# Side-chain swaps in a minibinder against a DUF3775 protein

The starting design was a 93-residue minibinder set against a largely helical patch of its target, a DUF3775 domain-containing protein from Pseudomonadota. All structures and binding outcomes here were computed, and none was measured.

Target sequence: MIDLPISPEHVSYVIAMAREIEDMLPNGDADDDESHRGEASDPELVVEHEYNTPYQELRGFLETLSDEELAALTALVWIGRGTYDAEEFQTAFEEAASLEARRAPSYLLSNDLLAEYLSEGLSALGLDVEEV

Starting design: NNSGENKLKLTVETPDNDAEKVLKEVGKLGKELGKADKIEIVVKVSPDASEREQDKLWAAIFDYTLWILRAFKINAAKVLEGLDISVIRKGEQ

In silico complex, binder last:
Amino acid sequence: MIDLPISPEHVSYVIAMAREIEDMLPNGDADDDESHRGEASDPELVVEHEYNTPYQELRGFLETLSDEELAALTALVWIGRGTYDAEEFQTAFEEAASLEARRAPSYLLSNDLLAEYLSEGLSALGLDVEEV
Amino acid sequence: NNSGENKLKLTVETPDNDAEKVLKEVGKLGKELGKADKIEIVVKVSPDASEREQDKLWAAIFDYTLWILRAFKINAAKVLEGLDISVIRKGEQ
Repeated sequence: MIDLPISPEHVSYVIAMAREIEDMLPNGDADDDESHRGEASDPELVVEHEYNTPYQELRGFLETLSDEELAALTALVWIGRGTYDAEEFQTAFEEAASLEARRAPSYLLSNDLLAEYLSEGLSALGLDVEEV
Repeated sequence: NNSGENKLKLTVETPDNDAEKVLKEVGKLGKELGKADKIEIVVKVSPDASEREQDKLWAAIFDYTLWILRAFKINAAKVLEGLDISVIRKGEQ
């Protein structure tokens, strides 16, 4: 029985936000027409746009997580990708803990299929989010 | 190891941000990755590289390193603890 050091609620939230990021990727490329508006824009306006994006929200959330929570997410991703088998969760978790916590959010977000990998990792461990 | 340093250092320049080229150089290290106490990989990319491109290249190098360690059945935990990957824009002094 695998005991994750991260709550199902936290994993579910990360999955939901990662999927929202994929759904909104075209929003980040809205600079084609009149994008020069940014050249005259106040730096404060740029900061507000960053805070309103699902990417920045998820990044901020990941940065609040403990080292153990981040390692658990990373191990789930590695299992979901097939880098490790489900029976290797403890090994994957310990190796993920070797990744500096300050790097883990950027690493996780570099996975284009983050939500899919987390979901597959949970499924491989026999741990589904309890929500329908 | 008396001083605690079997150190590997790899520096790669890729002005076109070519991940395949960088990973090829990492791959040449092969089993040597498992013999080192510290590994430093420095990749110098285009001055025009975005933060996203740098982050993705960092992740690609890390993932490939992990894949190599797994393929050779090397204990990755110790290697990863001593692994330092830097992706920096060329032109920094």

The binder's third helix made most of the interface. Its W58, A59, F62 and L66 covered a surface formed by target W78, L99, R103 and Y107. Around them, binder K56, D63 and R70 formed salt bridges with target D112, R81 and E88, respectively. On the fourth helix, A76 and A77 rested against target E95.

## Design 1: D55E+L66F+A77V

D55E+L66F+A77V, when placed in the starting design, shifted predicted binding sharply for the worse. Binder L66 had rested on target W78 and A77 on target E95, while D55 only grazed the target. The variant could not be placed reliably. Larger side chains at 66 and 77 may have crowded the interface, but their effects were not separable. The starting design remained the parent, the best so far and the base for further swaps.

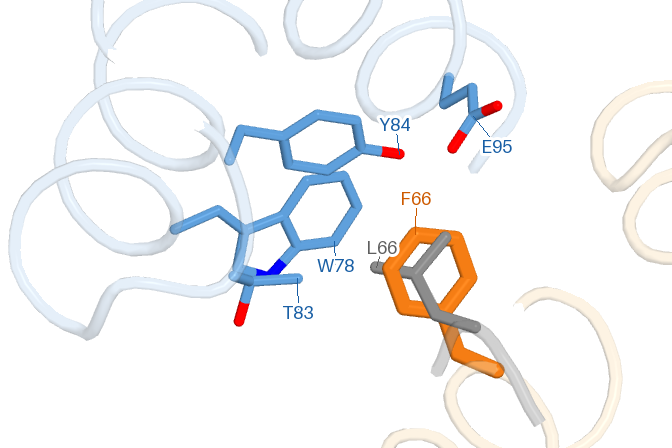
L66F near target W78, T83, Y84 and E95, with the old side chain gray, the new one orange and target residues blue. Only one of the repeated predictions is pictured each time, with dashes for its possible hydrogen bonds; a bond that most other predictions lack is treated as absent in the text.

## Design 2: K56R+L66Y+A77K

Summary line: K56R+L66Y+A77K and predicted binding. Direction: steeply downward. In the parent, these positions met target D112, W78 and the E95/S98 patch, respectively; afterward, no dependable pose emerged. A ring had again replaced binder L66, hinting that the space beside target W78 suits leucine better, though other swaps accompanied it both times. The parent stayed.

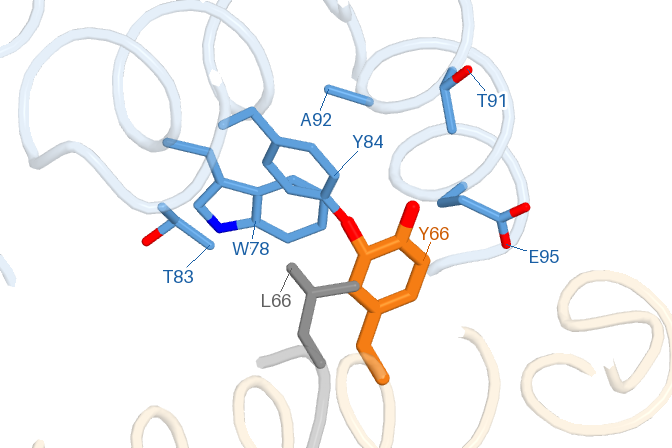
L66Y among target W78, T83, Y84 and E95.

## Design 3: K56E+D84S

My read on K56E+D84S: probably a large loss in predicted affinity. Binder D84, on the third strand, had no lasting contact, whereas K56 paired with target D112. Glutamate would put one negative charge beside another, so repulsion was a plausible cause, although the variant's placement was too uncertain to confirm it. Neither swap was kept.

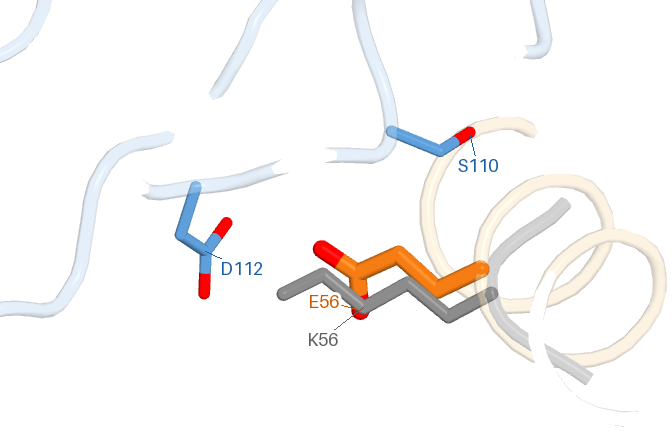
K56E beside target S110 and D112.

## Design 4: F62Y+W67E

In silico, F62Y+W67E raised the expected affinity for the target. Binder Y62 lay against target W78, L99 and Y107 as phenylalanine had, keeping the ring and adding a hydroxyl. Position 67, on the same helix, made no persistent contact as either residue. The contacts did not explain the gain or assign it to one swap. This design became the parent.

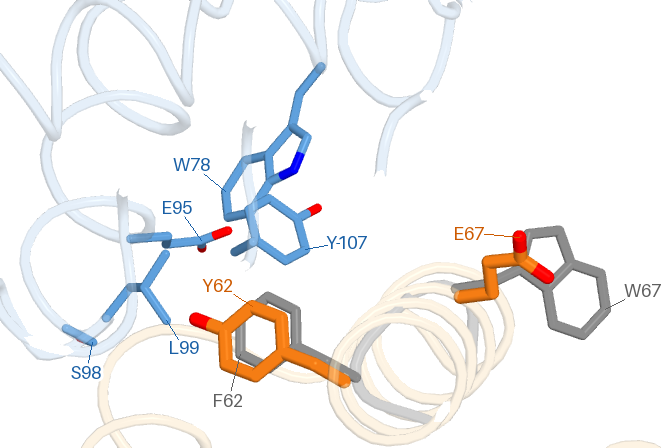
F62Y+W67E with target W78, E95, S98, L99 and Y107.

## Design 5: D55N+K56R+E81D

Placed in the parent, D55N+K56R+E81D shifted modelled binding unfavorably. The parent's D55 formed a salt bridge with target R59 and leaned on target S106; neutral N55 held neither contact. Binder R56 still paired with target D112, and binder residue 81, on the fourth helix, only skimmed target S98 before and after. The lost bridge was the visible change, but not necessarily the cause. The parent stayed.

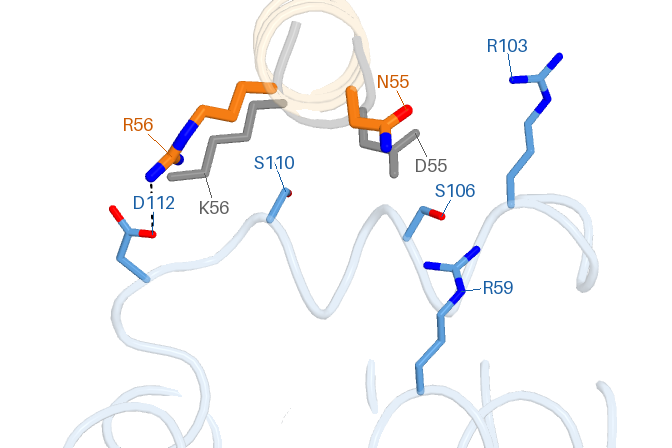
D55N+K56R near target R59, S106, S110 and D112.

## Design 6: R52L+E81L

Summary line: R52L+E81L and predicted binding. Direction: essentially none. Binder R52, on the third helix, had lain against target Y55 and hydrogen-bonded to it, whereas L52 hardly reached it. Binder L81 settled against target S98, which glutamate had only brushed. A loss and a gain may have cancelled, or neither mattered much. The swaps were not carried forward.

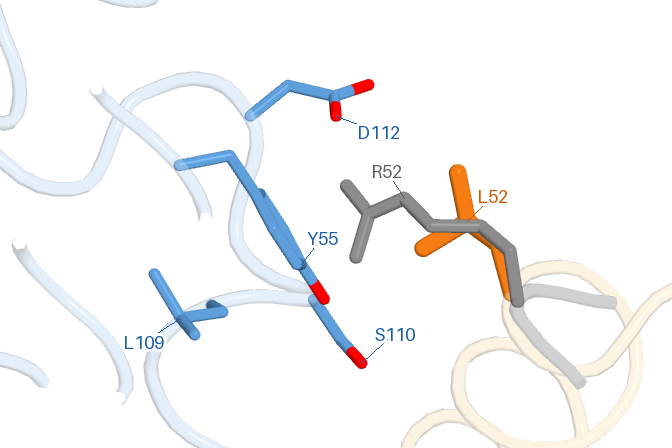
R52L with target Y55, L109, S110 and D112.

## Design 7: K56A+W58F+A77L

My read on K56A+W58F+A77L: probably no real difference in computed affinity. Binder A56 gave up the salt bridge to target D112. The smaller ring of F58 kept target L99 and R103 but lost Y107, and L77 stayed on target E95 without the backbone hydrogen bond to S98. That these losses cost so little suggested the contacts were dispensable, at least in this combination. The parent was unchanged.

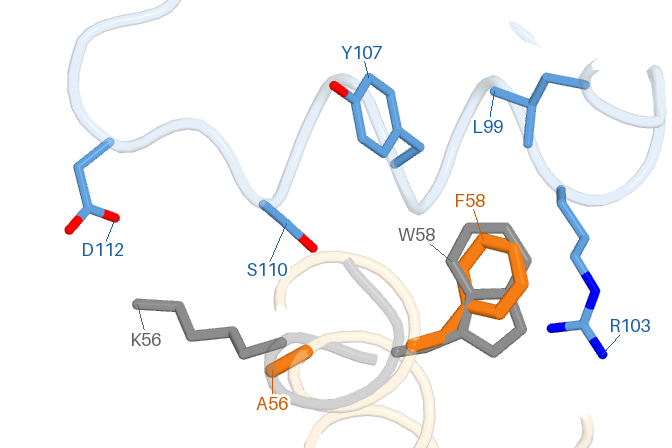
W58F+K56A near target L99, R103, Y107 and D112.

## Design 8: D55Y+K56R+R70T

In silico, D55Y+K56R+R70T greatly lowered the expected affinity. The binder took a different pose, with Y55 on target L99 and Y107, and with R56 and T70 holding no stable contacts. Binder R70 had bridged to target E88, lain against Y84 and hydrogen-bonded to the T83 backbone. Short, neutral threonine could hardly replace that anchor, and the new tyrosine may also have favored the rearrangement. The parent stayed.

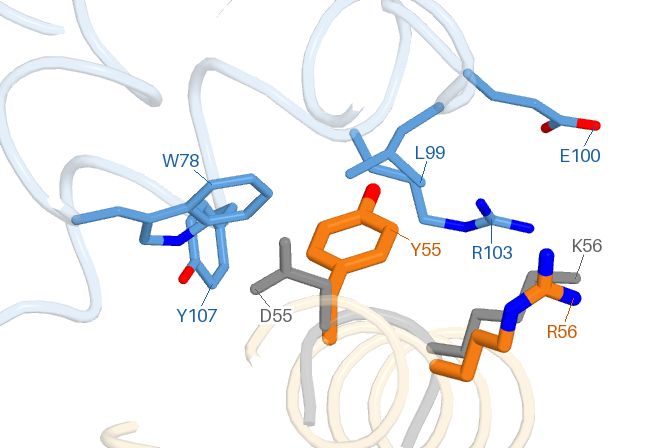
D55Y+K56R with target W78, L99, R103 and Y107, the old binder overlaid on the new pose.

## Design 9: D55N+A77K+E81D

D55N+A77K+E81D, when placed in the parent, shifted predicted binding favorably. Binder K77 and D81 both hydrogen-bonded to target S98, where A77 had offered a backbone bond and E81 only a glancing touch. Position 77 no longer rested on target E95, and N55 lost the salt bridge to target R59.

Design 5 had put the same D55N and E81D into the same parent, so the difference lay in adding A77K, omitting K56R, or both. Polar partners for the serine hydroxyl may have helped. The result also made A77K an unlikely sole cause of the drop in design 2. This design became the parent.

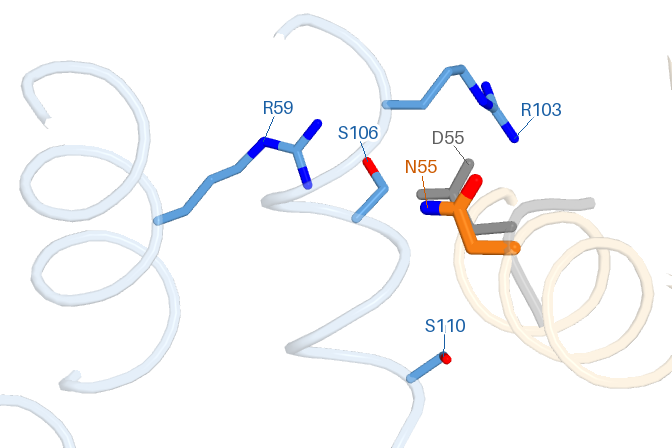
D55N near target R59, R103, S106 and S110.

## Design 10: S3P+K9S+S86E

Summary line: S3P+K9S+S86E and modelled binding. Direction: about level. These binder positions lay in the N-terminal loop, first strand and third strand, respectively. None engaged the target consistently before or after, which fit the outcome. The parent stayed.

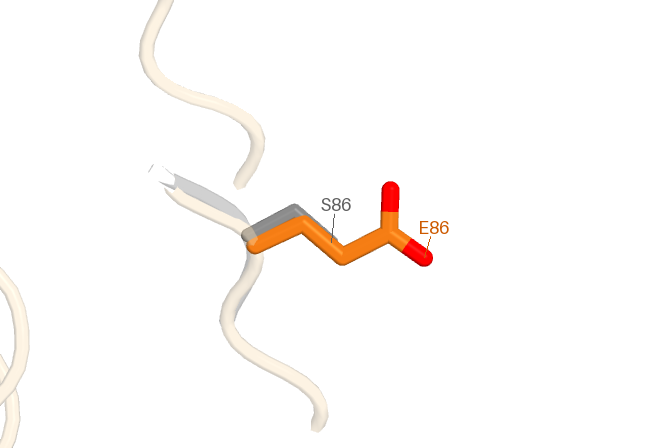
S86E, with no target residue near enough to draw.

## Design 11: R52L+A59Y+R70W

My read on R52L+A59Y+R70W: probably a large loss in predicted affinity. In this parent, binder R52 paired with target D112, A59 sat against target Y107, and R70 held target T83, Y84 and E88. The variant had no trustworthy pose. R52L had been tolerated in design 6, albeit in an earlier parent, so suspicion fell more on bulk at 59 and the lost charge at 70. Nothing was kept.

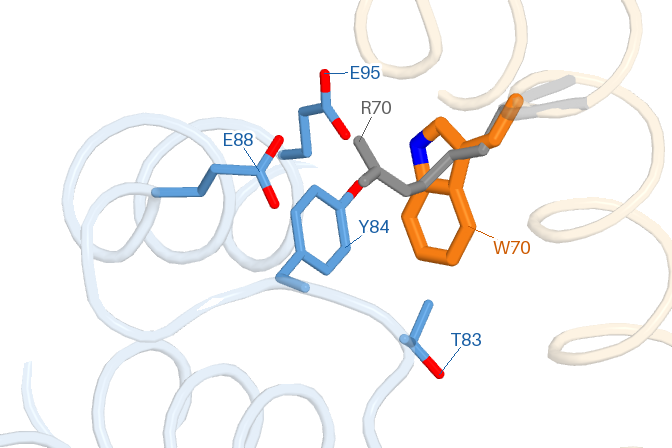
R70W with target T83, Y84, E88 and E95, the variant overlaid on the earlier design's pose.

## Design 12: K7V+K31E

In silico, K7V+K31E left the expected affinity about where it was. Both binder positions, on the first strand and second helix, lacked regular target contacts in either form. Lowering the positive charge there seemed to matter little, and the parent stayed.

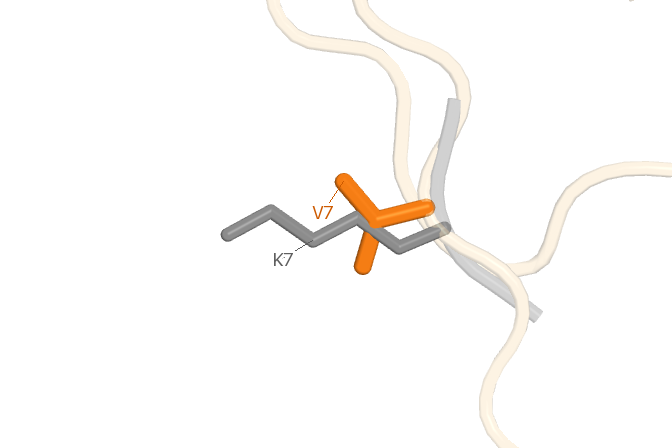
K7V, with no target residue within drawing range.

## Design 13: Y62M+L80S

Placed in the parent, Y62M+L80S shifted computed binding strongly downward. Binder Y62 had nestled among target W78, L99 and Y107, while L80, on the fourth helix, only brushed target E95 and S98. No convincing placement remained. Flexible methionine may have filled the site less well than a flat ring, or serine may have weakened the binder's own packing. Both swaps were dropped.

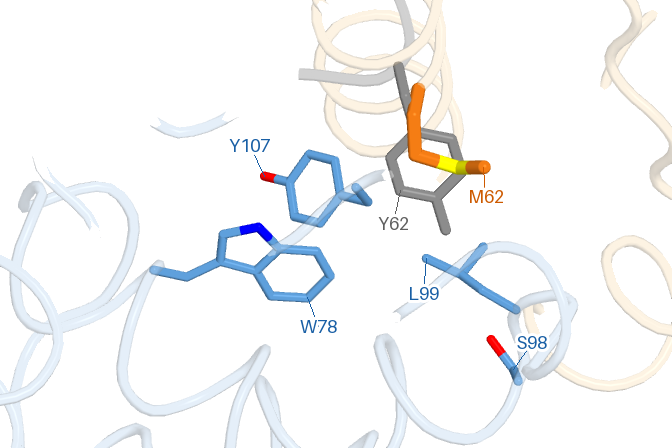
Y62M among target W78, S98, L99 and Y107.

## Design 14: W58R+K77R+S86K

Summary line: W58R+K77R+S86K and predicted binding. Direction: far downward. Binder W58 had covered target L99 and R103, but R58 held neither. Binder R77 lost the hydrogen bond to target S98, and position 86 remained out of contact. Since phenylalanine had been tolerated at 58, a likely reading was that the site wanted a hydrophobic ring and disfavored a positive charge beside target R103, though no swap was isolated. The parent stayed.

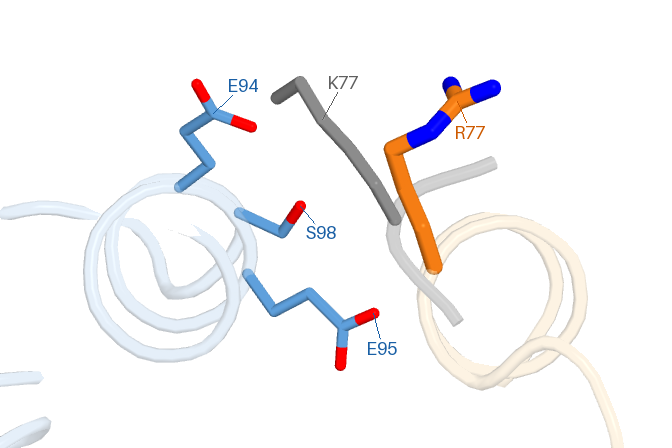
K77R beside target E94, E95 and S98.

## Design 15: R70L+L80K

My read on R70L+L80K: probably a severe loss in modelled affinity. Leucine could reproduce neither binder R70's salt bridge to target E88 nor its hydrogen bond to target T83, and K80 put a charge where leucine had lightly touched the target. The pose was unresolved. Every design lacking R70 had fallen steeply, but so had both lacking L80, so either could have been responsible. Neither swap was kept.

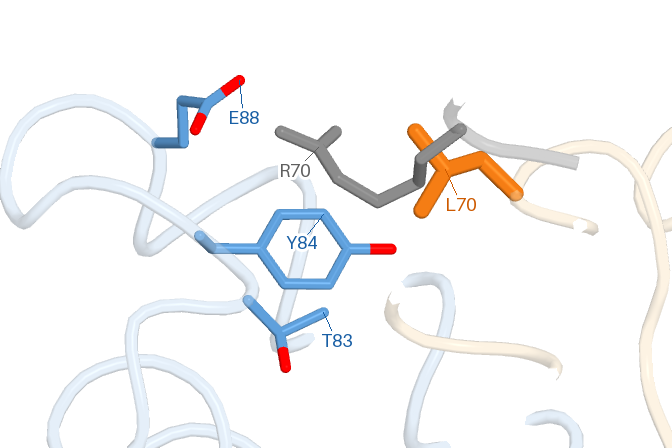
R70L with target T83, Y84 and E88, the variant superimposed on the earlier design's pose.

## Design 16: N2P+S86E+K90E

In silico, N2P+S86E+K90E raised the expected affinity. Binder E86 formed a salt bridge with target R103, where serine had had no regular partner. Loop positions 2 and 90 stayed out of steady contact. The bridge was an attractive explanation, but S86E had produced neither bridge nor gain in design 10, so the accompanying swaps may have mattered. All three were kept.

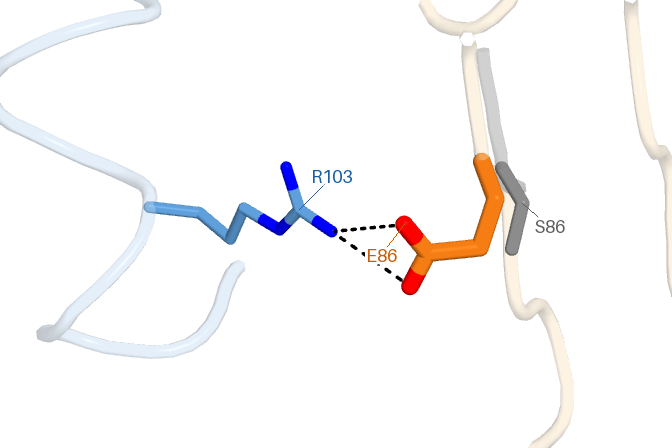
S86E beside target R103.

## The resulting design and what the target wants

Design 16 was the best overall, carrying N2P+D55N+F62Y+W67E+A77K+E81D+S86E+K90E. Its predicted binding was far better than the start's, and its interface was modelled with confidence.

Final sequence: NPSGENKLKLTVETPDNDAEKVLKEVGKLGKELGKADKIEIVVKVSPDASEREQNKLWAAIYDYTLEILRAFKINAKKVLDGLDIEVIREGEQ

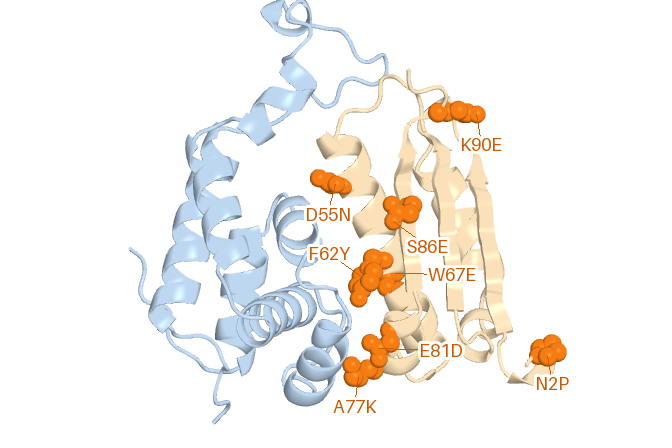
The whole final complex, with the target pale blue, the binder pale orange and side chains that differ from the start as orange spheres.

The predictions favored a helix presenting a hydrophobic face to target W78, L99 and Y107, with aromatic rings at binder 58 and 62, a small alanine at 59 and leucine at 66. Binder R70 appeared to anchor one end at target T83, Y84 and E88. Binder D63 held target R81 and Y107, but was never varied. At the other end, binder R52 and K56 paired with target D112, though each had been replaced by a neutral residue in an earlier design at little net cost.

Around that core, the predictions favored combinations with hydrogen-bonding side chains at binder 77 and 81 for target S98, and a glutamate at 86 for target R103. They disfavored designs with rings at binder 59 or 66, arginine at 58, methionine at 62, glutamate or arginine at 56, polar residues at 80, or any tested replacement of R70. Each of those warnings came from swaps made in combination.